The starting design is a 70-residue minibinder modelled against ribonuclease VapC from Xenorhabdus, and it rests on the target through its third and fourth helices and the loop between them.

Target sequence: MIKYMLDTNICIYTIKNKPQKVREAFYQHYGQLCISSVTLMELIYGAEKSANLKKNLDIIEGFAARLEVMTYGFDAAVHTGQIRAELAKNGTPIGPYDSMIAGHARSLGMVLVTNNTREFERVSGLRLEDWVLG

Starting binder: QVDIRELVEEGRAAGKSDDDIFLEAMEAVREDVENGYPPLSDDDFEFLMENFSDNPGFSEAMTEYLFEYN

This is the structural model for those sequences.
Amino acid sequence: MIKYMLDTNICIYTIKNKPQKVREAFYQHYGQLCISSVTLMELIYGAEKSANLKKNLDIIEGFAARLEVMTYGFDAAVHTGQIRAELAKNGTPIGPYDSMIAGHARSLGMVLVTNNTREFERVSGLRLEDWVLG
Amino acid sequence: QVDIRELVEEGRAAGKSDDDIFLEAMEAVREDVENGYPPLSDDDFEFLMENFSDNPGFSEAMTEYLFEYN
């Protein structure tokens, strides 16, 4: 059963294959992991800007094969809108792609895995884990 | 080769915004690589991830870095 959604920063650490704690946590939870298609978009953007597009698209393909890519859909959008409005009212906005990822994780009842807990803990009803610090 | 931690300390002491400091750091890394120095050490990479992850455009910049120097 899928339980953990990785944010883009955790995907960067995982692809880099360091630090060891992130690598170990990834394999400990193998088969329970997903990413939002918003995160996939961010990774594809980095590869499309790079000098070696083919190599980097192959890296993304190999990474994506080890987890589920969840389509950002209607329920994710509803939760994202709620999050953005609530944080704007509080004067504590987060980045637009981060809000989409948070909304997606919350809509699916996932634990969001991130090293940026300071930012995401502003989102009510979102479960968080930090695999960098533990 | 630039000392990333010192660059950040000096920038904060000079009153620069974290956005400006992060951009300056990434430019310094790019220049170092062009001059034959290695890219960020693992420790400096983690330092940037911990200190600047909530900056606008951070994920895009680090994704670009990852795929340029992986």
């Amino acid at each position: 059963m899928i339980k953990y959604m990785l944010d883009t920063n955790i995907c960067i650490y995982t692809i880099k294959n360091k630090p060891q704690k992130v690598r170990e946590a990834f394999y400990q939870h193998y088969g329970q992991l997903c990413i939002s298609s918003v995160t996939l978009m961010e990774l594809i953007y980095g590869a499309e800007k790079s000098a070696n597009l083919k190599k980097n698209l192959d890296i993304i393909e190999g990474f994506a094969a080890r987890l589920e890519v969840m389509t950002y859909g209607f329920d994710a959008a509803v939760h994202t809108g709620q999050i953005r409005a609530e944080l704007a009212k509080n004067g504590t906005p987060i980045g637009p792609y981060d809000s989409m990822i948070a909304g997606h994780a919350r809509s699916l009842g996932m634990v969001l895995v991130t090293n940026n807990t300071r930012e995401f803990e502003r989102v009510s009803g979102l479960r968080l884990e930090d695999w960098v610090l533990g | 080769q630039v000392d990333i931690r010192e660059l950040v300390e000096e920038g904060r002491a000079a009153g620069k915004s974290d956005d400006d400091i992060f951009l300056e750091a990434m430019e310094a890394v790019r220049e170092d690589v062009e001059n034959g120095y290695p890219p960020l050490s693992d420790d400096d990479f983690e330092f940037l991830m911990e200190n600047f992850s909530d900056n606008p455009g951070f994920s895009e910049a680090m994704t670009e870095y990852l795929f340029e120097y992986n």

From the binder's third helix, Asp42 forms salt bridges with target Lys16 and Lys18, while Phe45 and Met49 lie against the target helix bearing Asn9, Ile12 and Tyr13. The binder's loop passes target Asn116 and Glu119. Its fourth helix runs from target Thr8 across Leu43 and Tyr45, with binder Leu66 against target Ile12, Ile15 and Lys16, and binder Phe67 settling over target Gly46 and Ala47.

All structures and outcomes here come from computer prediction, with no assay behind them. Each step makes one or more swaps in the template, the best binder so far, and is compared with it.

## Step 1: position 63

With p.Thr63Ile, the design is expected to be a stronger binder. The binder's fourth-helix threonine touches only target Leu43, whereas isoleucine also reaches Ile12 and Glu42. Trading a hydroxyl for more hydrocarbon probably suits this largely nonpolar patch, even though binder Glu64 lets go of target Tyr45. Ile63 enters the template.

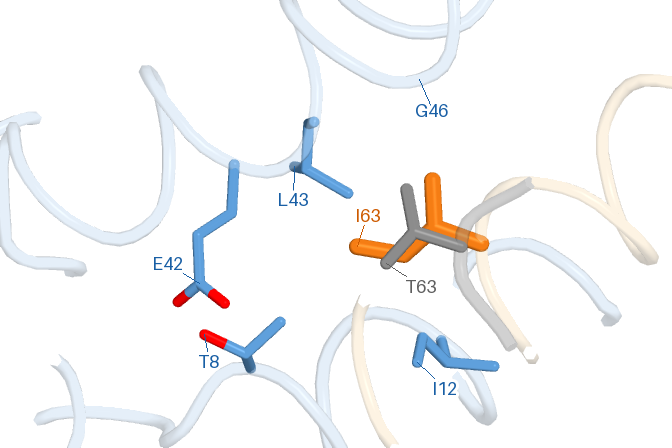
The p.Thr63Ile swap near target Ile12, Glu42 and Leu43, with the old side chain gray, the new one orange and target residues blue. The close-ups each come from a single predicted structure, whose polar contacts are dashed; the description keeps to bonds found in a majority of the models.

## Step 2: position 49

The swap p.Met49Leu gives what is expected to be a much weaker binder. Methionine lies across target Asn9, Ile12 and Tyr13, and its backbone hydrogen-bonds to Asn115. Leucine keeps Tyr13 and touches Asn115 and Val132, but loses the rest, and the binder's loop gives up its links to target Asn116 and Arg118. A shorter, branched chain may fit poorly here, so Met49 stays.

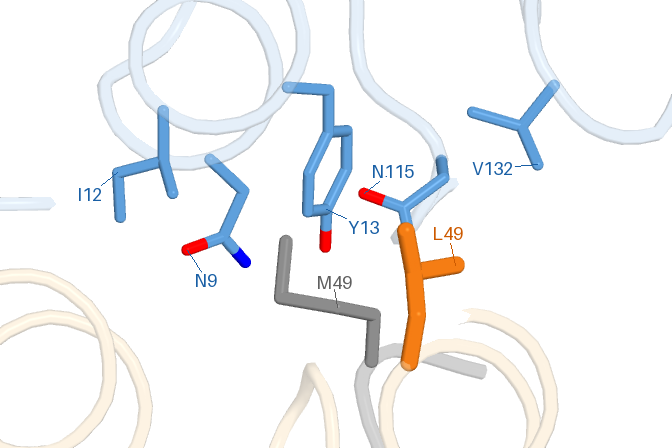
The p.Met49Leu swap, with target Asn9, Ile12, Tyr13, Asn115 and Val132.

## Step 3: position 46

A weaker binder is expected from p.Glu46Trp. The third-helix glutamate touches only target Pro19, and tryptophan adds Tyr13, Lys16 and Lys18. These extra contacts do not explain the decline, though losing a negative charge near the target's lysines may contribute. The template keeps Glu46.

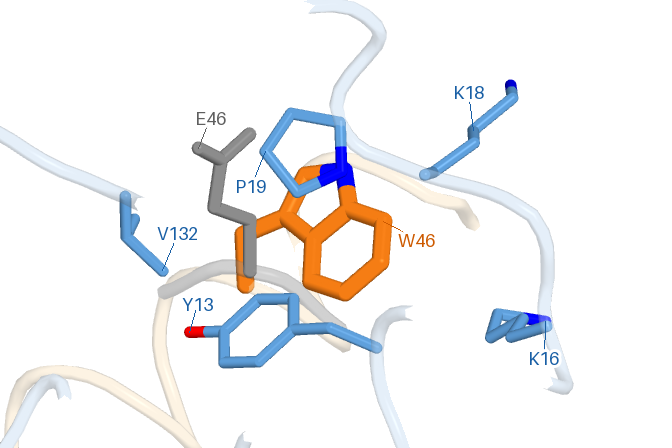
The p.Glu46Trp swap beside target Tyr13, Lys16, Lys18 and Pro19.

## Step 4: position 60

Introducing p.Glu60Ser is expected to make a weaker binder. From the fourth helix, glutamate both leans on target Tyr45 and hydrogen-bonds to it. Serine seems too short for either, and binder Glu64 also loses its salt bridge to target Lys49. The swap is dropped.

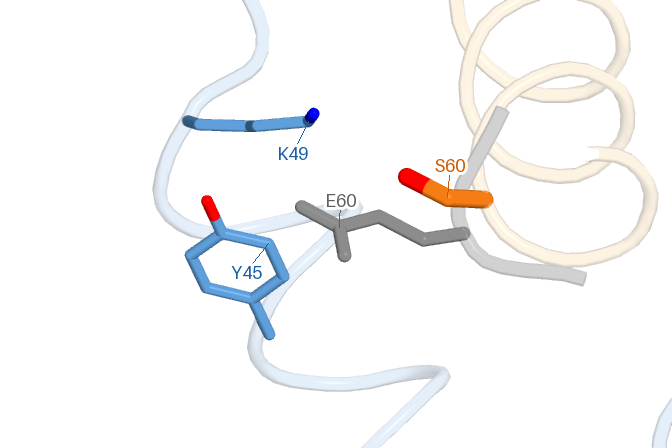
The p.Glu60Ser swap, with target Tyr45 and Lys49.

## Step 5: positions 45 and 59

Together, p.Phe45Trp and p.Ser59Lys are expected to yield a stronger binder. The larger ring at 45 keeps target Ile12 and Lys16 and adds Tyr13. At 59, serine's hydrogen bond to target Asn9 gives way to a lysine that runs along Thr8 and forms salt bridges with Glu42 and Asp98, a natural match for two acids. This step cannot divide the credit, and both swaps go forward.

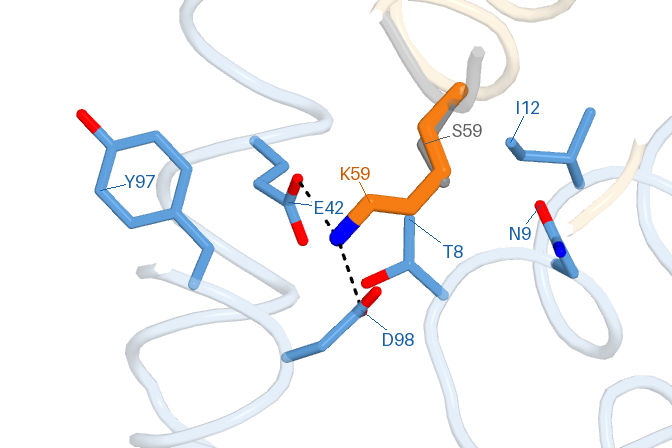
The p.Ser59Lys swap among target Thr8, Asn9, Glu42 and Asp98.

## Step 6: positions 40, 59 and 68

The design carrying p.Leu40Phe, p.Lys59Ser and p.Glu68Pro is expected to be a far weaker binder. Its placement on the target is too uncertain to read new contacts. In the template, loop residue Leu40 has no steady hold on the target, Lys59 bridges the two target acids, and Glu68 hydrogen-bonds to the backbone of target Ala51. Removing the charge could hurt, as could putting proline in a helix, but the causes cannot be separated. None is kept.

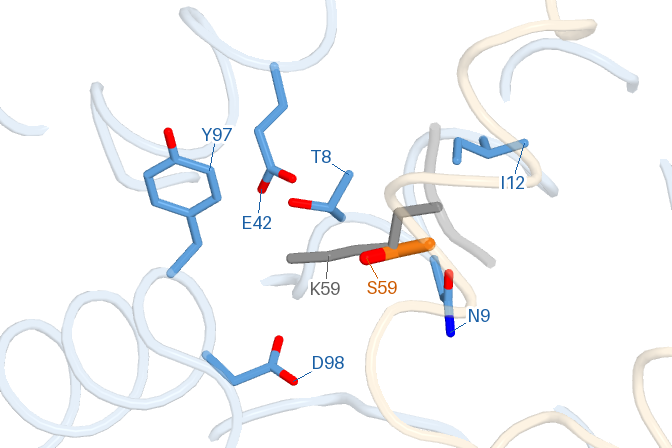
The p.Lys59Ser swap, with target Thr8, Glu42 and Asp98.

## Step 7: position 60

With p.Glu60Arg, a much weaker binder is expected. Arginine rests on target Tyr45 as glutamate does, but binder Ile63 loses target Leu43 and binder Glu68 loses its bond to target Ala51. Placing a positive charge near target Lys49 is a plausible cause. Glu60 remains.

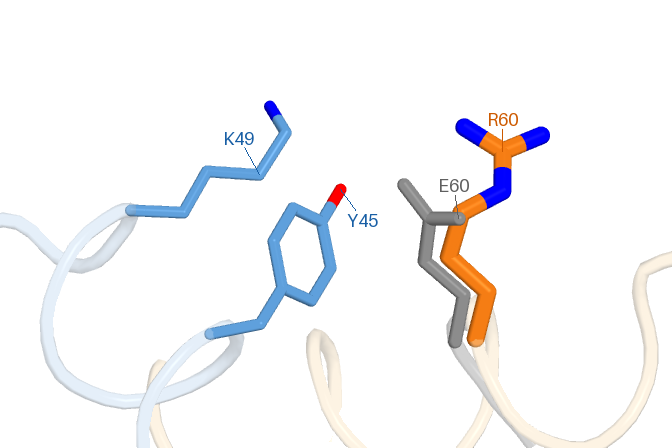
The p.Glu60Arg swap next to target Tyr45 and Lys49.

## Step 8: positions 49 and 50

Pairing p.Met49His with p.Glu50Asp produces a design expected to be a weaker binder. Histidine touches target Asn115 and Asn116, abandoning methionine's contacts with Asn9 and Tyr13 and its backbone bond to Asn115. Aspartate lacks the bond that Glu50 makes to target Arg118 through the backbone. The result fits a preference for methionine, although either swap could be responsible, and both are discarded.

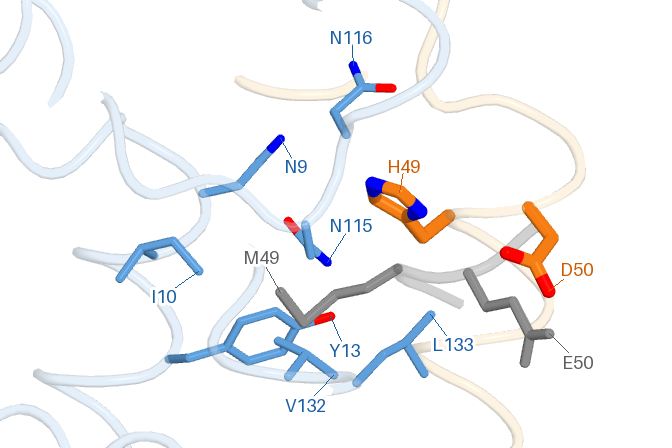
The p.Met49His and p.Glu50Asp swaps near target Asn9, Tyr13, Asn115 and Asn116.

## Step 9: position 63

The reversion p.Ile63Thr is expected to give a weaker binder. Threonine holds only target Ile12, releasing Glu42 and Leu43, and binder Met49 loses its backbone bond to target Asn115. Isoleucine is thus favored in a second background, presumably because it fills the patch better, and it stays.

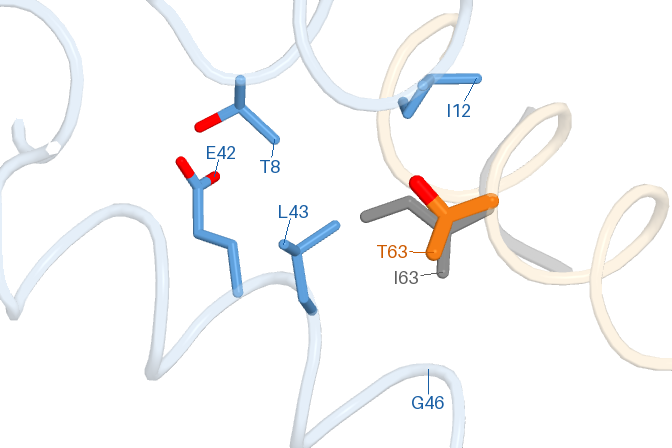
The p.Ile63Thr swap, with target Ile12, Glu42 and Leu43.

## Step 10: positions 51 and 58

Combining p.Asn51Glu and p.Phe58Val leaves what is expected to be a far weaker binder. Neither residue at 51 steadily meets the target, and Phe58 only grazes target Asn9, which valine misses. Further off, binder Met49, Ser53 and Ile63 each lose a contact. The ring may brace the binder's own helices, but the added charge could also matter. The template is unchanged.

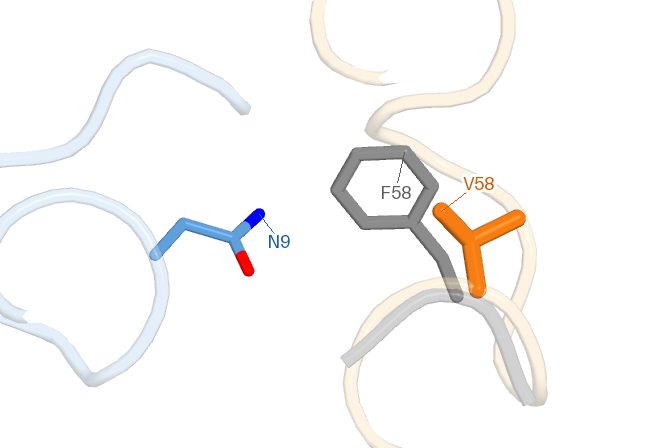
The p.Phe58Val swap beside target Asn9.

## Step 11: positions 53, 54 and 60

The trio p.Ser53Pro, p.Asp54Ser and p.Glu60Gln is expected to make a stronger binder. Proline preserves serine's contact and backbone bond with target Asn116 and may stiffen the loop. Asp54 only brushes the target, whereas serine settles against its Glu119, perhaps because like charges no longer meet. Glutamine still reaches target Tyr45, and binder Glu64 regains its salt bridge to target Lys49. All three join the template, their separate shares unknown.

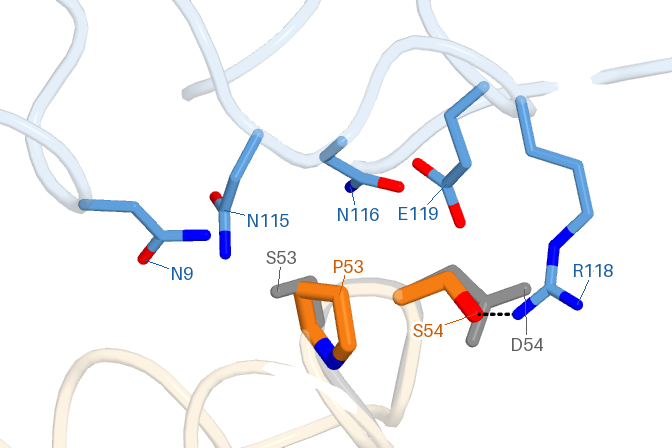
The p.Ser53Pro and p.Asp54Ser swaps near target Asn116, Arg118 and Glu119.

## Step 12: position 29

On its own, p.Val29Ala is expected to give a much weaker binder. This second-helix position makes no steady target contact with either side chain, so any effect is presumably indirect. Binder Glu64 loses its salt bridge to target Lys49, but other contacts appear, and the size of the drop is unexplained. Valine may support the binder's fold, and it is retained.

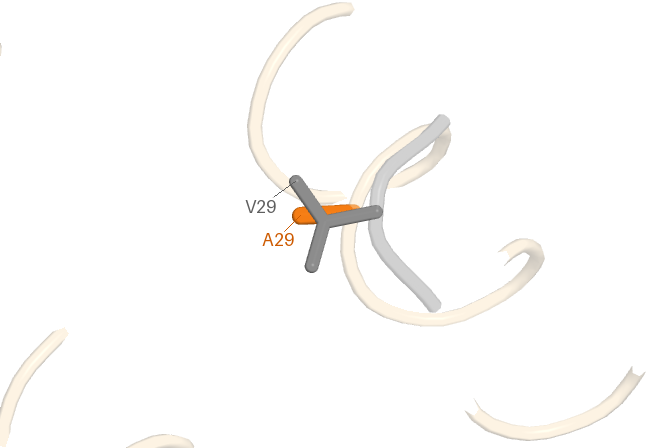
The p.Val29Ala swap, with no target residue close enough to be drawn.

## Step 13: positions 19 and 50

A weaker binder is expected when p.Asp19Ser accompanies p.Glu50Asn. Position 19, in the second helix, stays clear of the target. Glu50 now only skims target Tyr13 and Val132, while asparagine hydrogen-bonds to Tyr13. The contacts offer no reason for the decline, and neither swap is adopted.

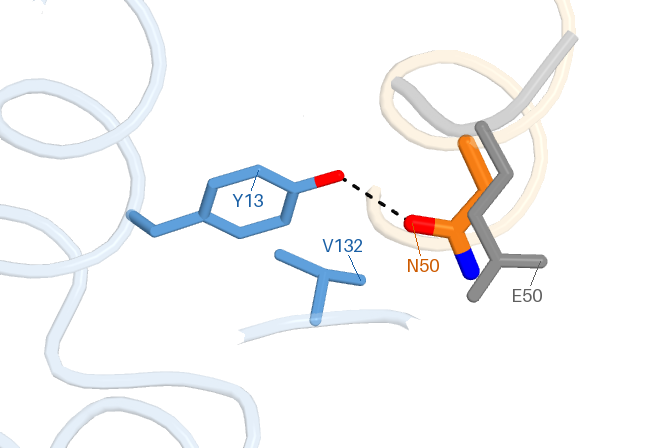
The p.Glu50Asn swap, with target Tyr13 and Val132.

## Step 14: positions 45 and 50

With p.Trp45Phe and p.Glu50Asn, the design is expected to be a weaker binder. Asn50 again bonds to target Tyr13, but the smaller ring at 45 no longer reaches that tyrosine, keeping only Ile12 and Lys16. Ring packing may be worth more here than the new bond, though the pair leaves that open. The template stands.

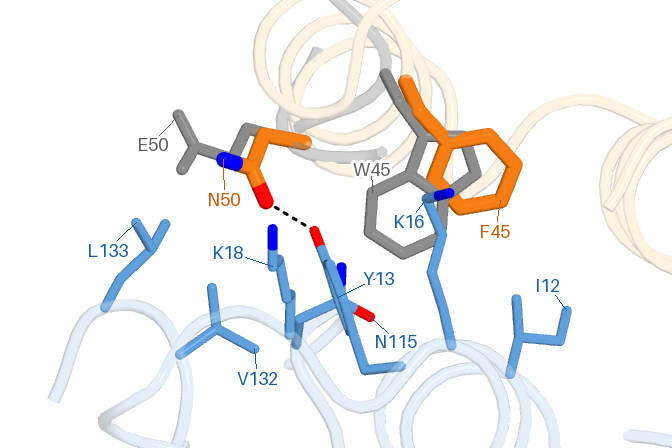
The p.Trp45Phe and p.Glu50Asn swaps beside target Ile12, Tyr13 and Lys16.

## Step 15: position 59

The single swap p.Lys59Asn is expected to yield a weaker binder. Asparagine still touches target Thr8, but offers just a hydrogen bond to Asp98 in place of salt bridges to both Asp98 and Glu42. Binder Leu66 also slips off target Ile12. This isolates the lysine and suggests that its reach and charge matter, so it stays.

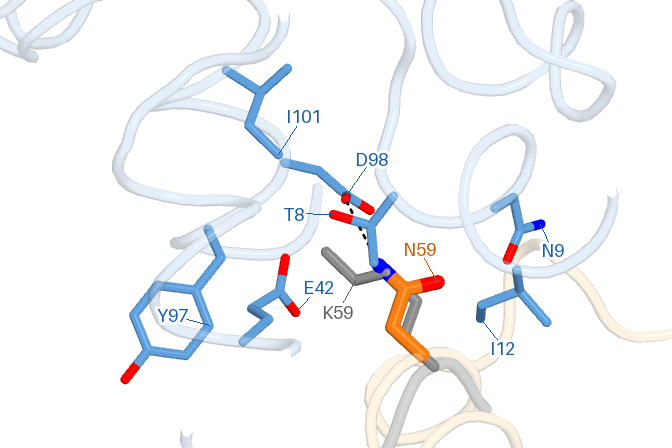
The p.Lys59Asn swap among target Thr8, Glu42 and Asp98.

## Step 16: positions 50 and 70

Making p.Glu50Asn with p.Asn70Gln is expected to leave binding about the same. Asn50 bonds to target Tyr13 as before. At the binder's C-terminus, where asparagine has only glancing contacts, glutamine lies against target Lys55 and hydrogen-bonds to Asn56. Such polar bonds may gain little over bonds to water. Neither swap is carried forward.

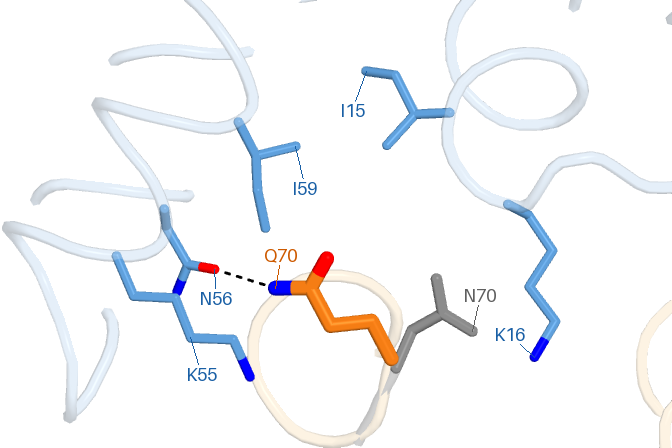
The p.Asn70Gln swap near target Lys55 and Asn56.

## Step 17: positions 19, 45 and 70

From p.Asp19Ser, p.Trp45Phe and p.Asn70Gln together, a weaker binder is expected. Ser19 makes no steady target contact, Gln70 has a backbone hydrogen bond with target Lys55, and Phe45 again falls short of target Tyr13. The smaller ring is a reasonable suspect, but Ser19 also features in an earlier decline. All three are set aside.

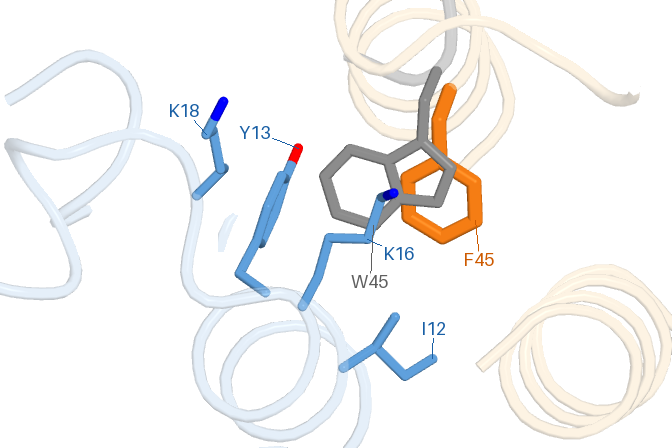
The p.Trp45Phe swap, with target Ile12, Tyr13, Lys16 and Lys18.

## Step 18: positions 29 and 45

The pair p.Val29Ala and p.Trp45Phe is expected to give a weaker binder. Ala29 remains off the interface, Phe45 loses target Tyr13, and binder Glu64 loses its salt bridge to target Lys49. The drop is smaller than with p.Val29Ala alone, so these effects do not simply add, and the contacts do not show why. Neither is kept.

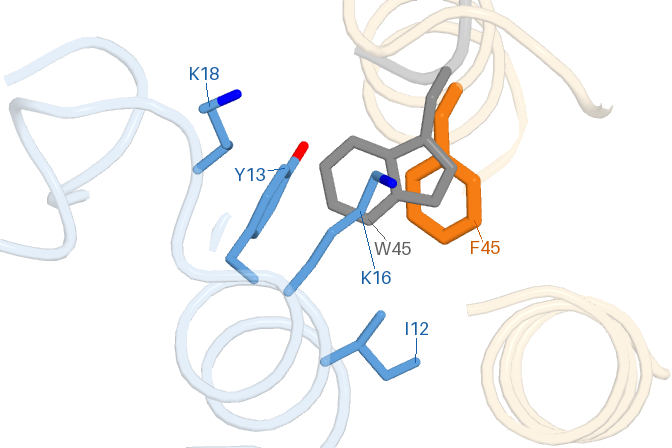
The p.Trp45Phe swap against target Ile12, Tyr13 and Lys16.

## The resulting design

The best design is the template from step 11, carrying p.Phe45Trp, p.Ser53Pro, p.Asp54Ser, p.Ser59Lys, p.Glu60Gln and p.Thr63Ile. It is expected to be a much stronger binder than the start, and its interface is modelled with confidence.

Final binder: QVDIRELVEEGRAAGKSDDDIFLEAMEAVREDVENGYPPLSDDDWEFLMENFPSNPGFKQAMIEYLFEYN

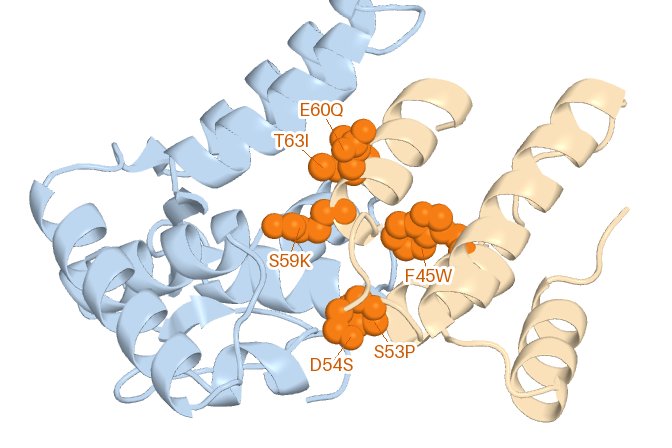
The whole final complex, with the target pale blue, the binder pale orange and the side chains that differ from the start as orange spheres.

## What the target wants

The predictions favor nonpolar cover around target Ile12, Tyr13 and Leu43, supplied by isoleucine at binder position 63, flexible methionine at 49 and probably tryptophan at 45, which is never tested alone. They also favor a long, positive side chain at binder 59 to meet target Glu42 and Asp98. Binder Asp42, Glu64, Leu66 and Phe67 complete the modelled interface, the acids pairing with target lysines and the other two adding nonpolar packing, though none is varied.

At binder 60, the predictions favor glutamate or glutamine against target Tyr45 over short serine or positive arginine. Binder Pro53 and Ser54 suit the target's Asn116 and Glu119, with support only as a group with Gln60. The changes to avoid are tryptophan at binder 46, leucine at 49 and shrinking Val29, with more tentative cautions against shrinking Phe58 or putting proline in the fourth helix. Extra hydrogen bonds from binder positions 50 and 70 bring no predicted gain in the combinations tried.